Side-chain swaps in a minibinder against an SDR family oxidoreductase

The target was an SDR family oxidoreductase, or possibly one domain of it, with this sequence: MAAKHGLEGLSKTTALEGAPHGVTSNCVNPAYVRTPLVEKQIADQAQAHGIPEERVLTEVMLRDSAVRRLIEPEEVAEAVAYLCGPRTSFVTGTSLVLDGGWTAH

The starting design was a 92-residue minibinder: MILFDKGNPEFSPIVKAIYKKAKERYGEEEPIIIYFADEVSPEDLSLKGVKKKVKEEKEKGYISDEEYKLIESVLEGSSSSSLIIVIVYPLN

Predicted starting complex, target first:
């Protein structure tokens, strides 16, 4: 499995190869999304640290995020749907990061 | 047509939300391929890799002969249709 930067590079290559054929390629990179896997991770960490789940979120998982809540699946879906739209053919070879400001440092 | 690289979308809330929203907003007019990058290899992300993946999904019965031919014609430059590829890759 490729490293994250490797996947972004491969997406850019696919975008460049595909442009003459009407193909676009982009990444969507969400941070923590509210899913059963993430909710289990929160519960497990709360148990292990002996702290409430809210504190796991704010002090451990989302400590470096400016937006201190989980992303909802529908928010990811909006980003993907935008990239699938008819007026986005010039959006190709890029990444849309949904991280509440975590990578903005 | 909306194709996911892991086959069955019913177990992931993210996958379900994407499918629902894309289908409601755009229907099935243009082929959309969505990779979830937990186990995406470099081969999967070239045009050759996309063609191979689509062929595999057809052999599994997840896409129709008509859908397969449309994607193949786009990749070979013989169709005016678009192909949209989105790689969803969680940061954590």
């Amino acid at each position: 499995m490729a490293a994250k930067h490797g996947l972004e590079g491969l997406s850019k290559t696919t975008a460049l190869e595909g442009a003459p054929h009407g193909v676009t390629s982009n990444c969507v990179n969400p941070a923590y999304v509210r899913t059963p896997l993430v909710e289990k991770q929160i519960a497990d960490q709360a148990q292990a640290h002996g702290i409430p789940e809210e504190r796991v979120l704010t002090e451990v998982m989302l400590r470096d995020s400016a937006v201190r809540r989980l992303i909802e699946p529908e928010e990811v879906a909006e980003a993907v749907a935008y990239l699938c739209g008819p007026r986005t053919s010039f959006v190709t070879g890029t990444s849309l990061v949904l991280d509440g400001g975590w990578t903005a440092h | 047509m909306i194709l996911f690289d892991k086959g069955n979308p019913e177990f992931s809330p993210i996958v379900k939300a994407i499918y629902k929203k894309a289908k409601e907003r755009y229907g099935e007019e243009e082929p959309i391929i969505i990779y979830f990058a937990d186990e995406v290899s470099p081969e999967d992300l070239s045009l050759k890799g996309v063609k191979k993946k689509v062929k595999e999904e057809k052999e599994k019965g997840y896409i129709s002969d008509e859908e397969y031919k449309l994607i193949e014609s786009v990749l070979e430059g013989s169709s005016s249709s678009s192909l949209i590829i989105v790689i969803v890759y969680p940061l954590n």

All structures and outcomes here were computed rather than measured, so the effects are plausible predictions that remain untested.

At the modelled site, the binder's second strand (Leu83 to Tyr89) paired with the target strand running from Val23 to Pro30. The binder's first helix lay along the target helix spanning Pro73 to Cys84. Binder Val40, Pro42, Leu45 and Leu47 met another target helix, between Leu7 and Gly18. Each mutant was made from the running best, initially the starting design, and compared with it.

The first mutant combined G77A and I85A, and predicted binding was greatly reduced. Binder Gly77, in a loop, had made a backbone hydrogen bond to target His21. Binder Ile85 had rested against target Val23 and Ser25 while pairing with Thr24 and Asn26. The mutant could not be placed reliably on the target, so its contacts are unknown. Alanine may have stiffened the loop or left a gap beside the paired strands. Neither swap was kept.

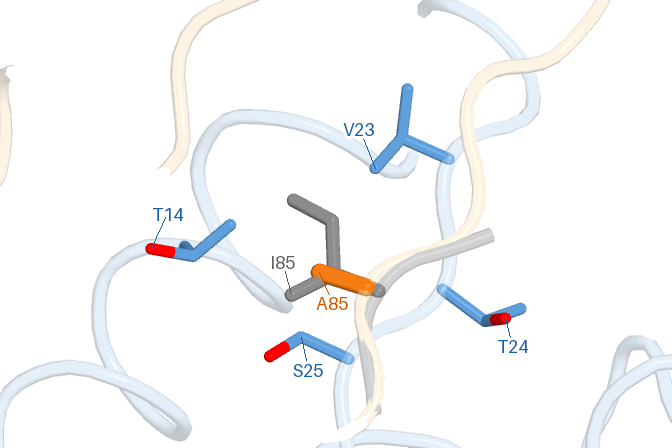
I85A near target Thr14, Val23, Thr24 and Ser25, with the old side chain gray, the new one orange and target residues blue. Each close-up shows one of several predicted models, with close polar atoms joined by dashes; the text counts only contacts that most of the models share.

V40F with L83N was predicted to weaken binding. Binder Val40 had packed against target Leu7, whereas phenylalanine only grazed Ala3. At the start of the binder's second strand, Asn83 kept leucine's contact with target Val23 and its backbone bond to Thr24, but lost the one to Gly22. A polar amide is probably a poorer neighbor for valine, although either swap could have been responsible. Both were dropped.

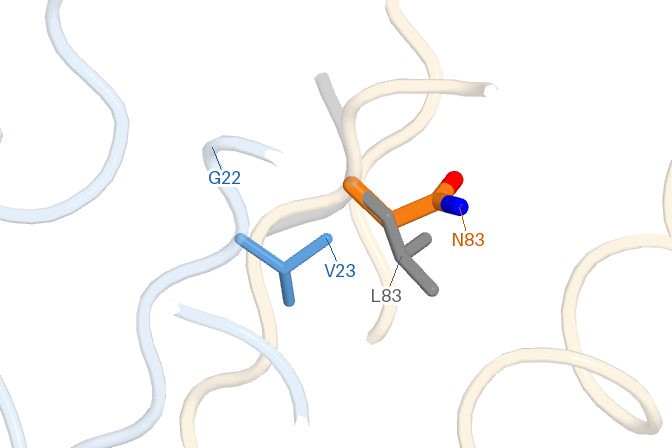
L83N beside target Gly22 and Val23.

On its own, I18E reduced predicted binding. Ile18, in the binder's first helix, had sat against target Ala77 and Val80. Glutamate kept Ala77 but traded Val80 for Pro73 and Glu74, bringing two negative charges close together. Binder Pro13 also lost its hold on target Thr35, Pro36 and Pro73. Charge on this nonpolar face seems to have shifted the helix, and isoleucine stayed.

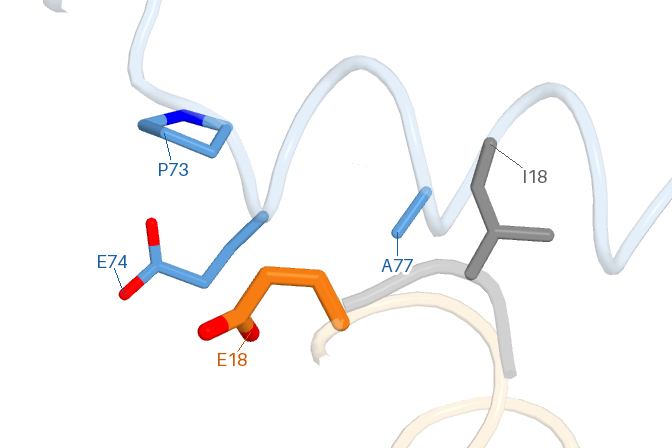
I18E with target Pro73, Glu74 and Ala77, the old binder overlaid on the new pose.

Predicted binding was essentially unchanged by Y26F and E76S. Tyr26, in the binder's first helix, had hydrogen-bonded to the backbone of target Ala81 and lain against Ala81, Cys84, Gly85 and Pro86. Phenylalanine lost the bond and Pro86 but kept the rest, suggesting that the ring mattered more than its hydroxyl. Binder residue 76 only brushed target His21 in either form. The running best stayed as it was.

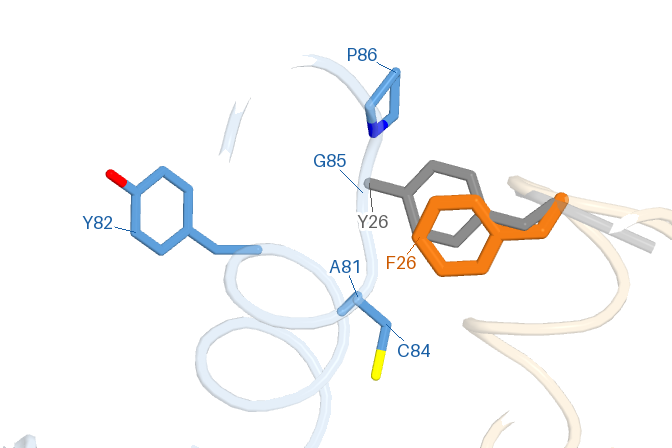
Y26F near target Ala81, Tyr82, Cys84, Gly85 and Pro86.

The pair K21L and Y89N was predicted to strengthen binding. In the binder's first helix, Leu21 gave up lysine's salt bridge to target Glu78 but still covered Ala77, Glu78 and Ala81, a patch whose alanines should suit a nonpolar side chain. On the binder's second strand, Asn89 lost tyrosine's contact with target Leu7 and the backbone bond to Asn29. It stayed paired with Val28 and gained a hydrogen bond to the backbone of Lys4. The two effects could not be separated, and both swaps entered the running best.

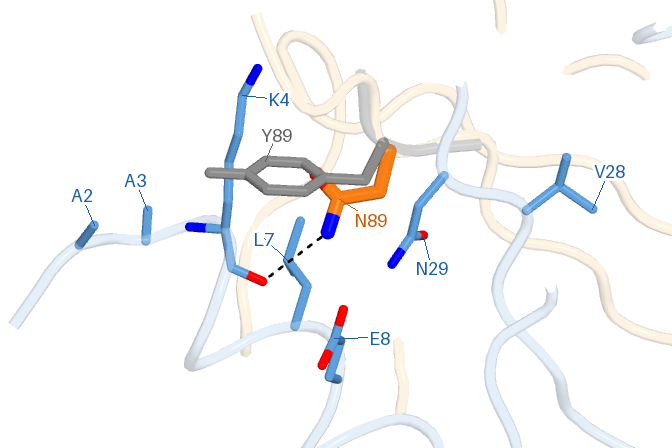
Y89N among target Ala2, Ala3, Lys4, Leu7, Glu8, Val28 and Asn29.

L75H was predicted to be harmful. The backbone of Leu75, in the binder's third helix, had hydrogen-bonded to target His21, which the new histidine hardly reached. Because the lost bond came from the main chain, leucine may have helped indirectly, by holding its helix in position. Leucine was retained.

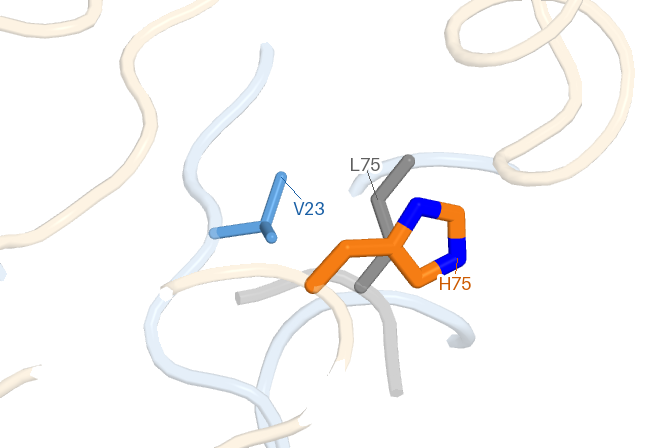
L75H next to target Val23.

With L45E and L91E, predicted binding fell sharply. Binder Leu45 had packed against target Leu7 and Leu10 and made a backbone hydrogen bond to Thr14, but glutamate kept only Leu10. Binder Leu91 had lain over target Asn29, Pro30 and Ala31, with a backbone bond to Pro30, and here only Ala31 remained. Neighboring binder residues also let go of target Leu10 and Lys4. Carboxylates are costly to shield from water, which probably loosened these loops. Both swaps were discarded.

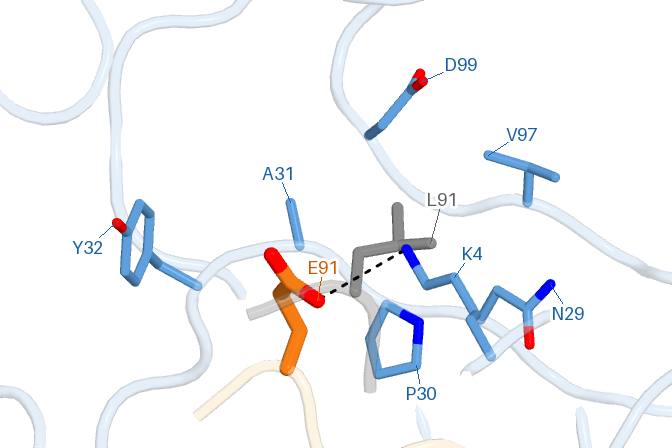
L91E with target Lys4, Asn29, Pro30, Ala31, Tyr32, Val97 and Asp99.

D38L and P90A together lowered predicted binding. Binder Asp38 had only skimmed target Lys4, and leucine found no lasting contact. Binder Pro90 had made a backbone hydrogen bond to Lys4, whereas alanine merely grazed Pro30. On either side, binder Asn89 lost its bond to Lys4 and Leu91 its bond to Pro30. Proline's rigidity may have organized this tail, though D38L could have contributed. Neither was carried forward.

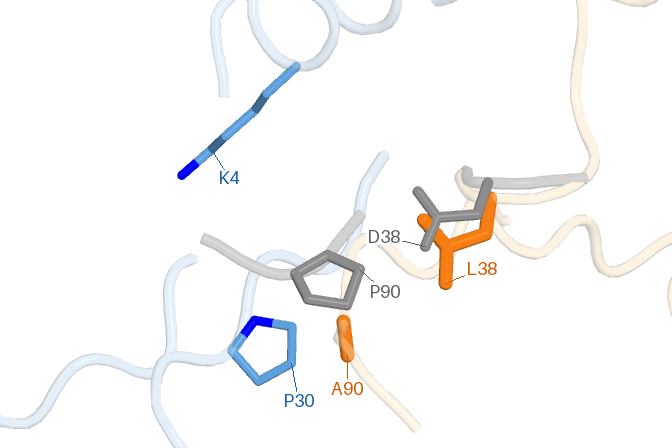
P90A and D38L near target Lys4 and Pro30.

The mutant carrying L47R and L75S was predicted to bind far more weakly. Leu47, in the binder's second helix, had rested on target Glu17 and Gly18. Arginine left both and only brushed His21, despite its potential to pair with glutamate. Binder Ser75 made no stable contact, and binder Leu45 lost its bond to target Thr14. Leucine plausibly fitted the flat surface at Gly18 better than a long, charged chain, but the blame may be shared. Both leucines stayed.

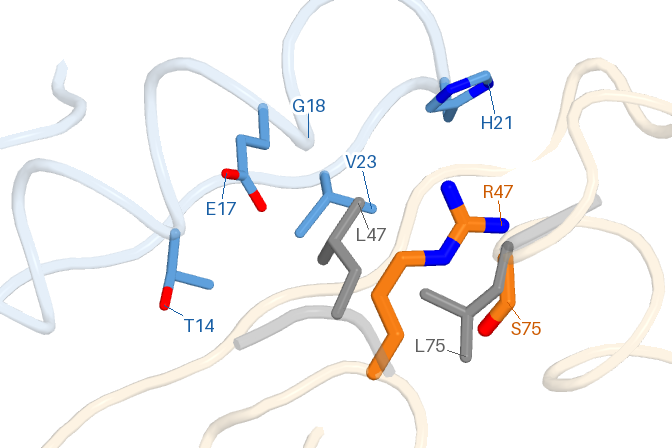
L47R and L75S with target Thr14, Glu17, Gly18, His21 and Val23.

V74Y with L83W was predicted to be very harmful. Val74, in the binder's third helix, had lightly touched target His21 and Val23, and tyrosine held neither. Binder Trp83 still met target Val23 and paired with Thr24, but lost the backbone bond to Gly22. Binder Leu47 and Leu75 also came away from the target, so the large rings may have crowded this corner. The mutant was set aside.

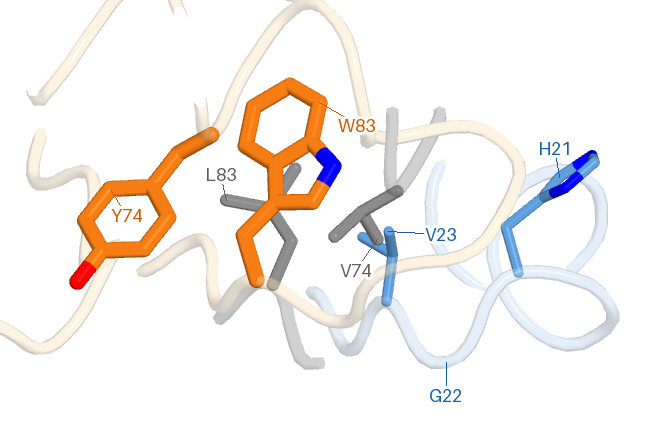
L83W and V74Y beside target His21, Gly22 and Val23.

The single swap N89E improved predicted binding. Binder Glu89 lost asparagine's hydrogen bond to the backbone of target Lys4 but still packed on that residue and paired with Val28. It also recovered the Leu7 contact and the backbone bond to Asn29 that tyrosine had made. Its greater length probably helped it reach Leu7. Attraction to Lys4 is possible too, although no salt bridge appeared. Glu89 joined the running best.

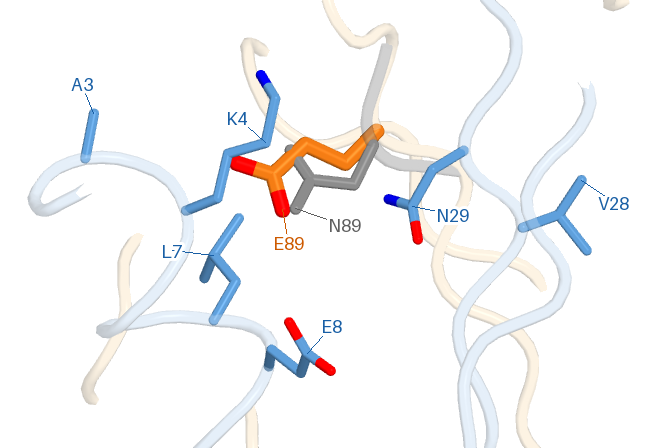
N89E among target Ala3, Lys4, Leu7, Glu8, Val28 and Asn29.

A22L and E76D were predicted to be helpful together. Ala22, in the binder's first helix, had made no consistent contact, whereas leucine reached target Ala81 and Cys84. Binder Asp76 only brushed target His21, as glutamate had. The added nonpolar packing is the likelier explanation, though it was not tested alone. Both swaps were carried forward.

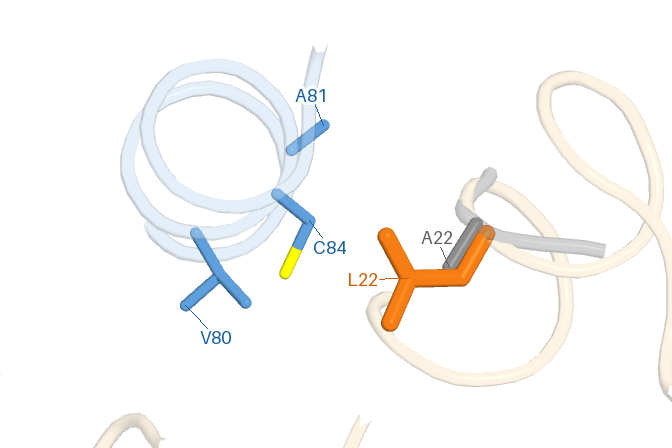
A22L near target Val80, Ala81 and Cys84.

Predicted binding improved with V15A and I84S. Binder residue 15, in the first helix, had no lasting target contact before or after. On the binder's second strand, Ser84 touched target Cys84 as isoleucine had. Binder Tyr26 gained contact with target Pro86, while binder Leu22 lost Cys84. These small shifts do not clearly explain the gain. The mutant became the running best.

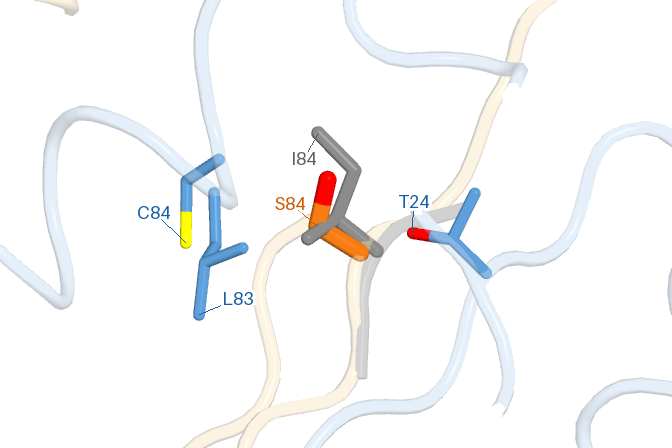
I84S with target Thr24, Leu83 and Cys84.

Y26H with L75Y was predicted to weaken binding severely. Binder His26 kept none of tyrosine's contacts with target Ala81, Cys84, Gly85 and Pro86, while binder Tyr75 preserved the backbone bond to target His21. This points to position 26, where a smaller, more polar ring may pack poorly, but a cost from Tyr75 cannot be excluded. Neither swap was kept.

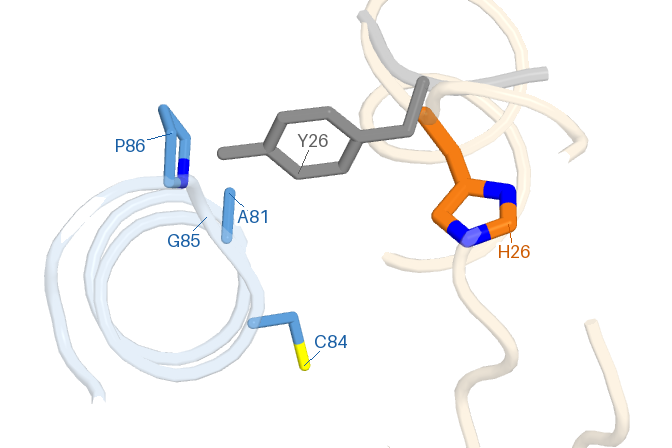
Y26H near target Ala81, Cys84, Gly85 and Pro86.

L83F alone reduced predicted binding. Like leucine, binder Phe83 packed on target Val23 and made backbone bonds to Gly22 and Thr24, so the contacts do not account for the loss. Leucine, which had also been replaced in the weaker asparagine and tryptophan mutants, remained.

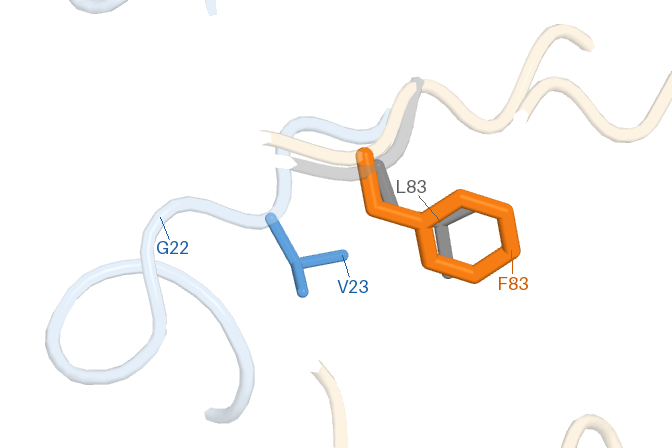
L83F beside target Gly22 and Val23.

Y26F by itself was predicted to be harmless, though it brought no gain. Binder Phe26 again lost the hydrogen bond to target Ala81 and the contact with Pro86, while still lying against Ala81, Cys84 and Gly85. The hydroxyl therefore appeared dispensable. The running best kept tyrosine.

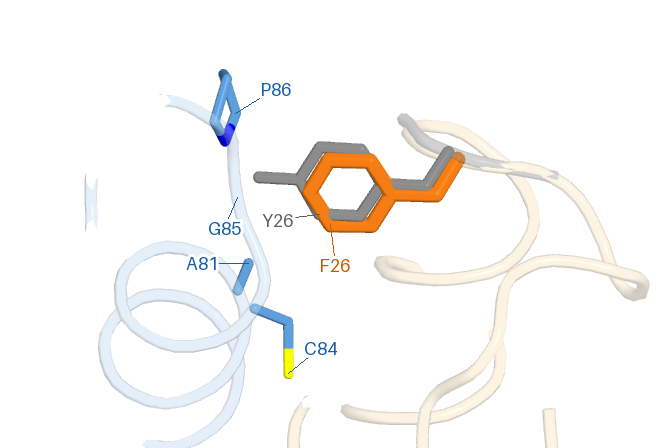
Y26F with target Ala81, Cys84, Gly85 and Pro86.

The best design overall carried V15A, K21L, A22L, E76D, I84S and Y89E, the last by way of asparagine. Its interface was modelled with confidence, and its predicted binding was far better than that of the starting design. Its sequence was: MILFDKGNPEFSPIAKAIYKLLKERYGEEEPIIIYFADEVSPEDLSLKGVKKKVKEEKEKGYISDEEYKLIESVLDGSSSSSLSIVIVEPLN

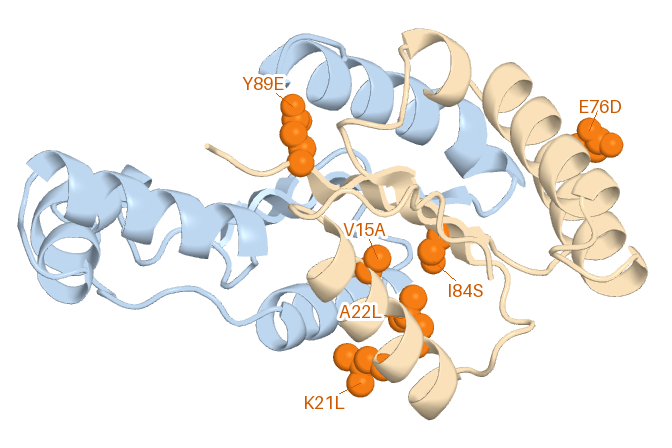
The final complex, with the target pale blue, the binder pale orange and side chains that differ from the start as orange spheres.

For this target, the predictions favor a binder strand paired from target Gly22 to Pro30, with Leu83 and Ile85 against Val23. Glutamate was preferred to asparagine at binder position 89, beside target Lys4 and Leu7. Facing the target helix from Ala77 to Cys84, they favor nonpolar side chains: Ile18, probably Leu21 and Leu22, and tyrosine or phenylalanine at 26. They also favor keeping binder Leu75 near target His21 and, on the evidence of paired swaps, Leu45, Leu47, Pro90 and Leu91. Binder position 76 seemed tolerant.

The predictions argue against glutamate at binder position 18, histidine at 75 and phenylalanine at 83. Less certainly, they disfavor charges at 45, 47 and 91, histidine at 26, large rings crowded near target Val23, and alanine at 77 or 85.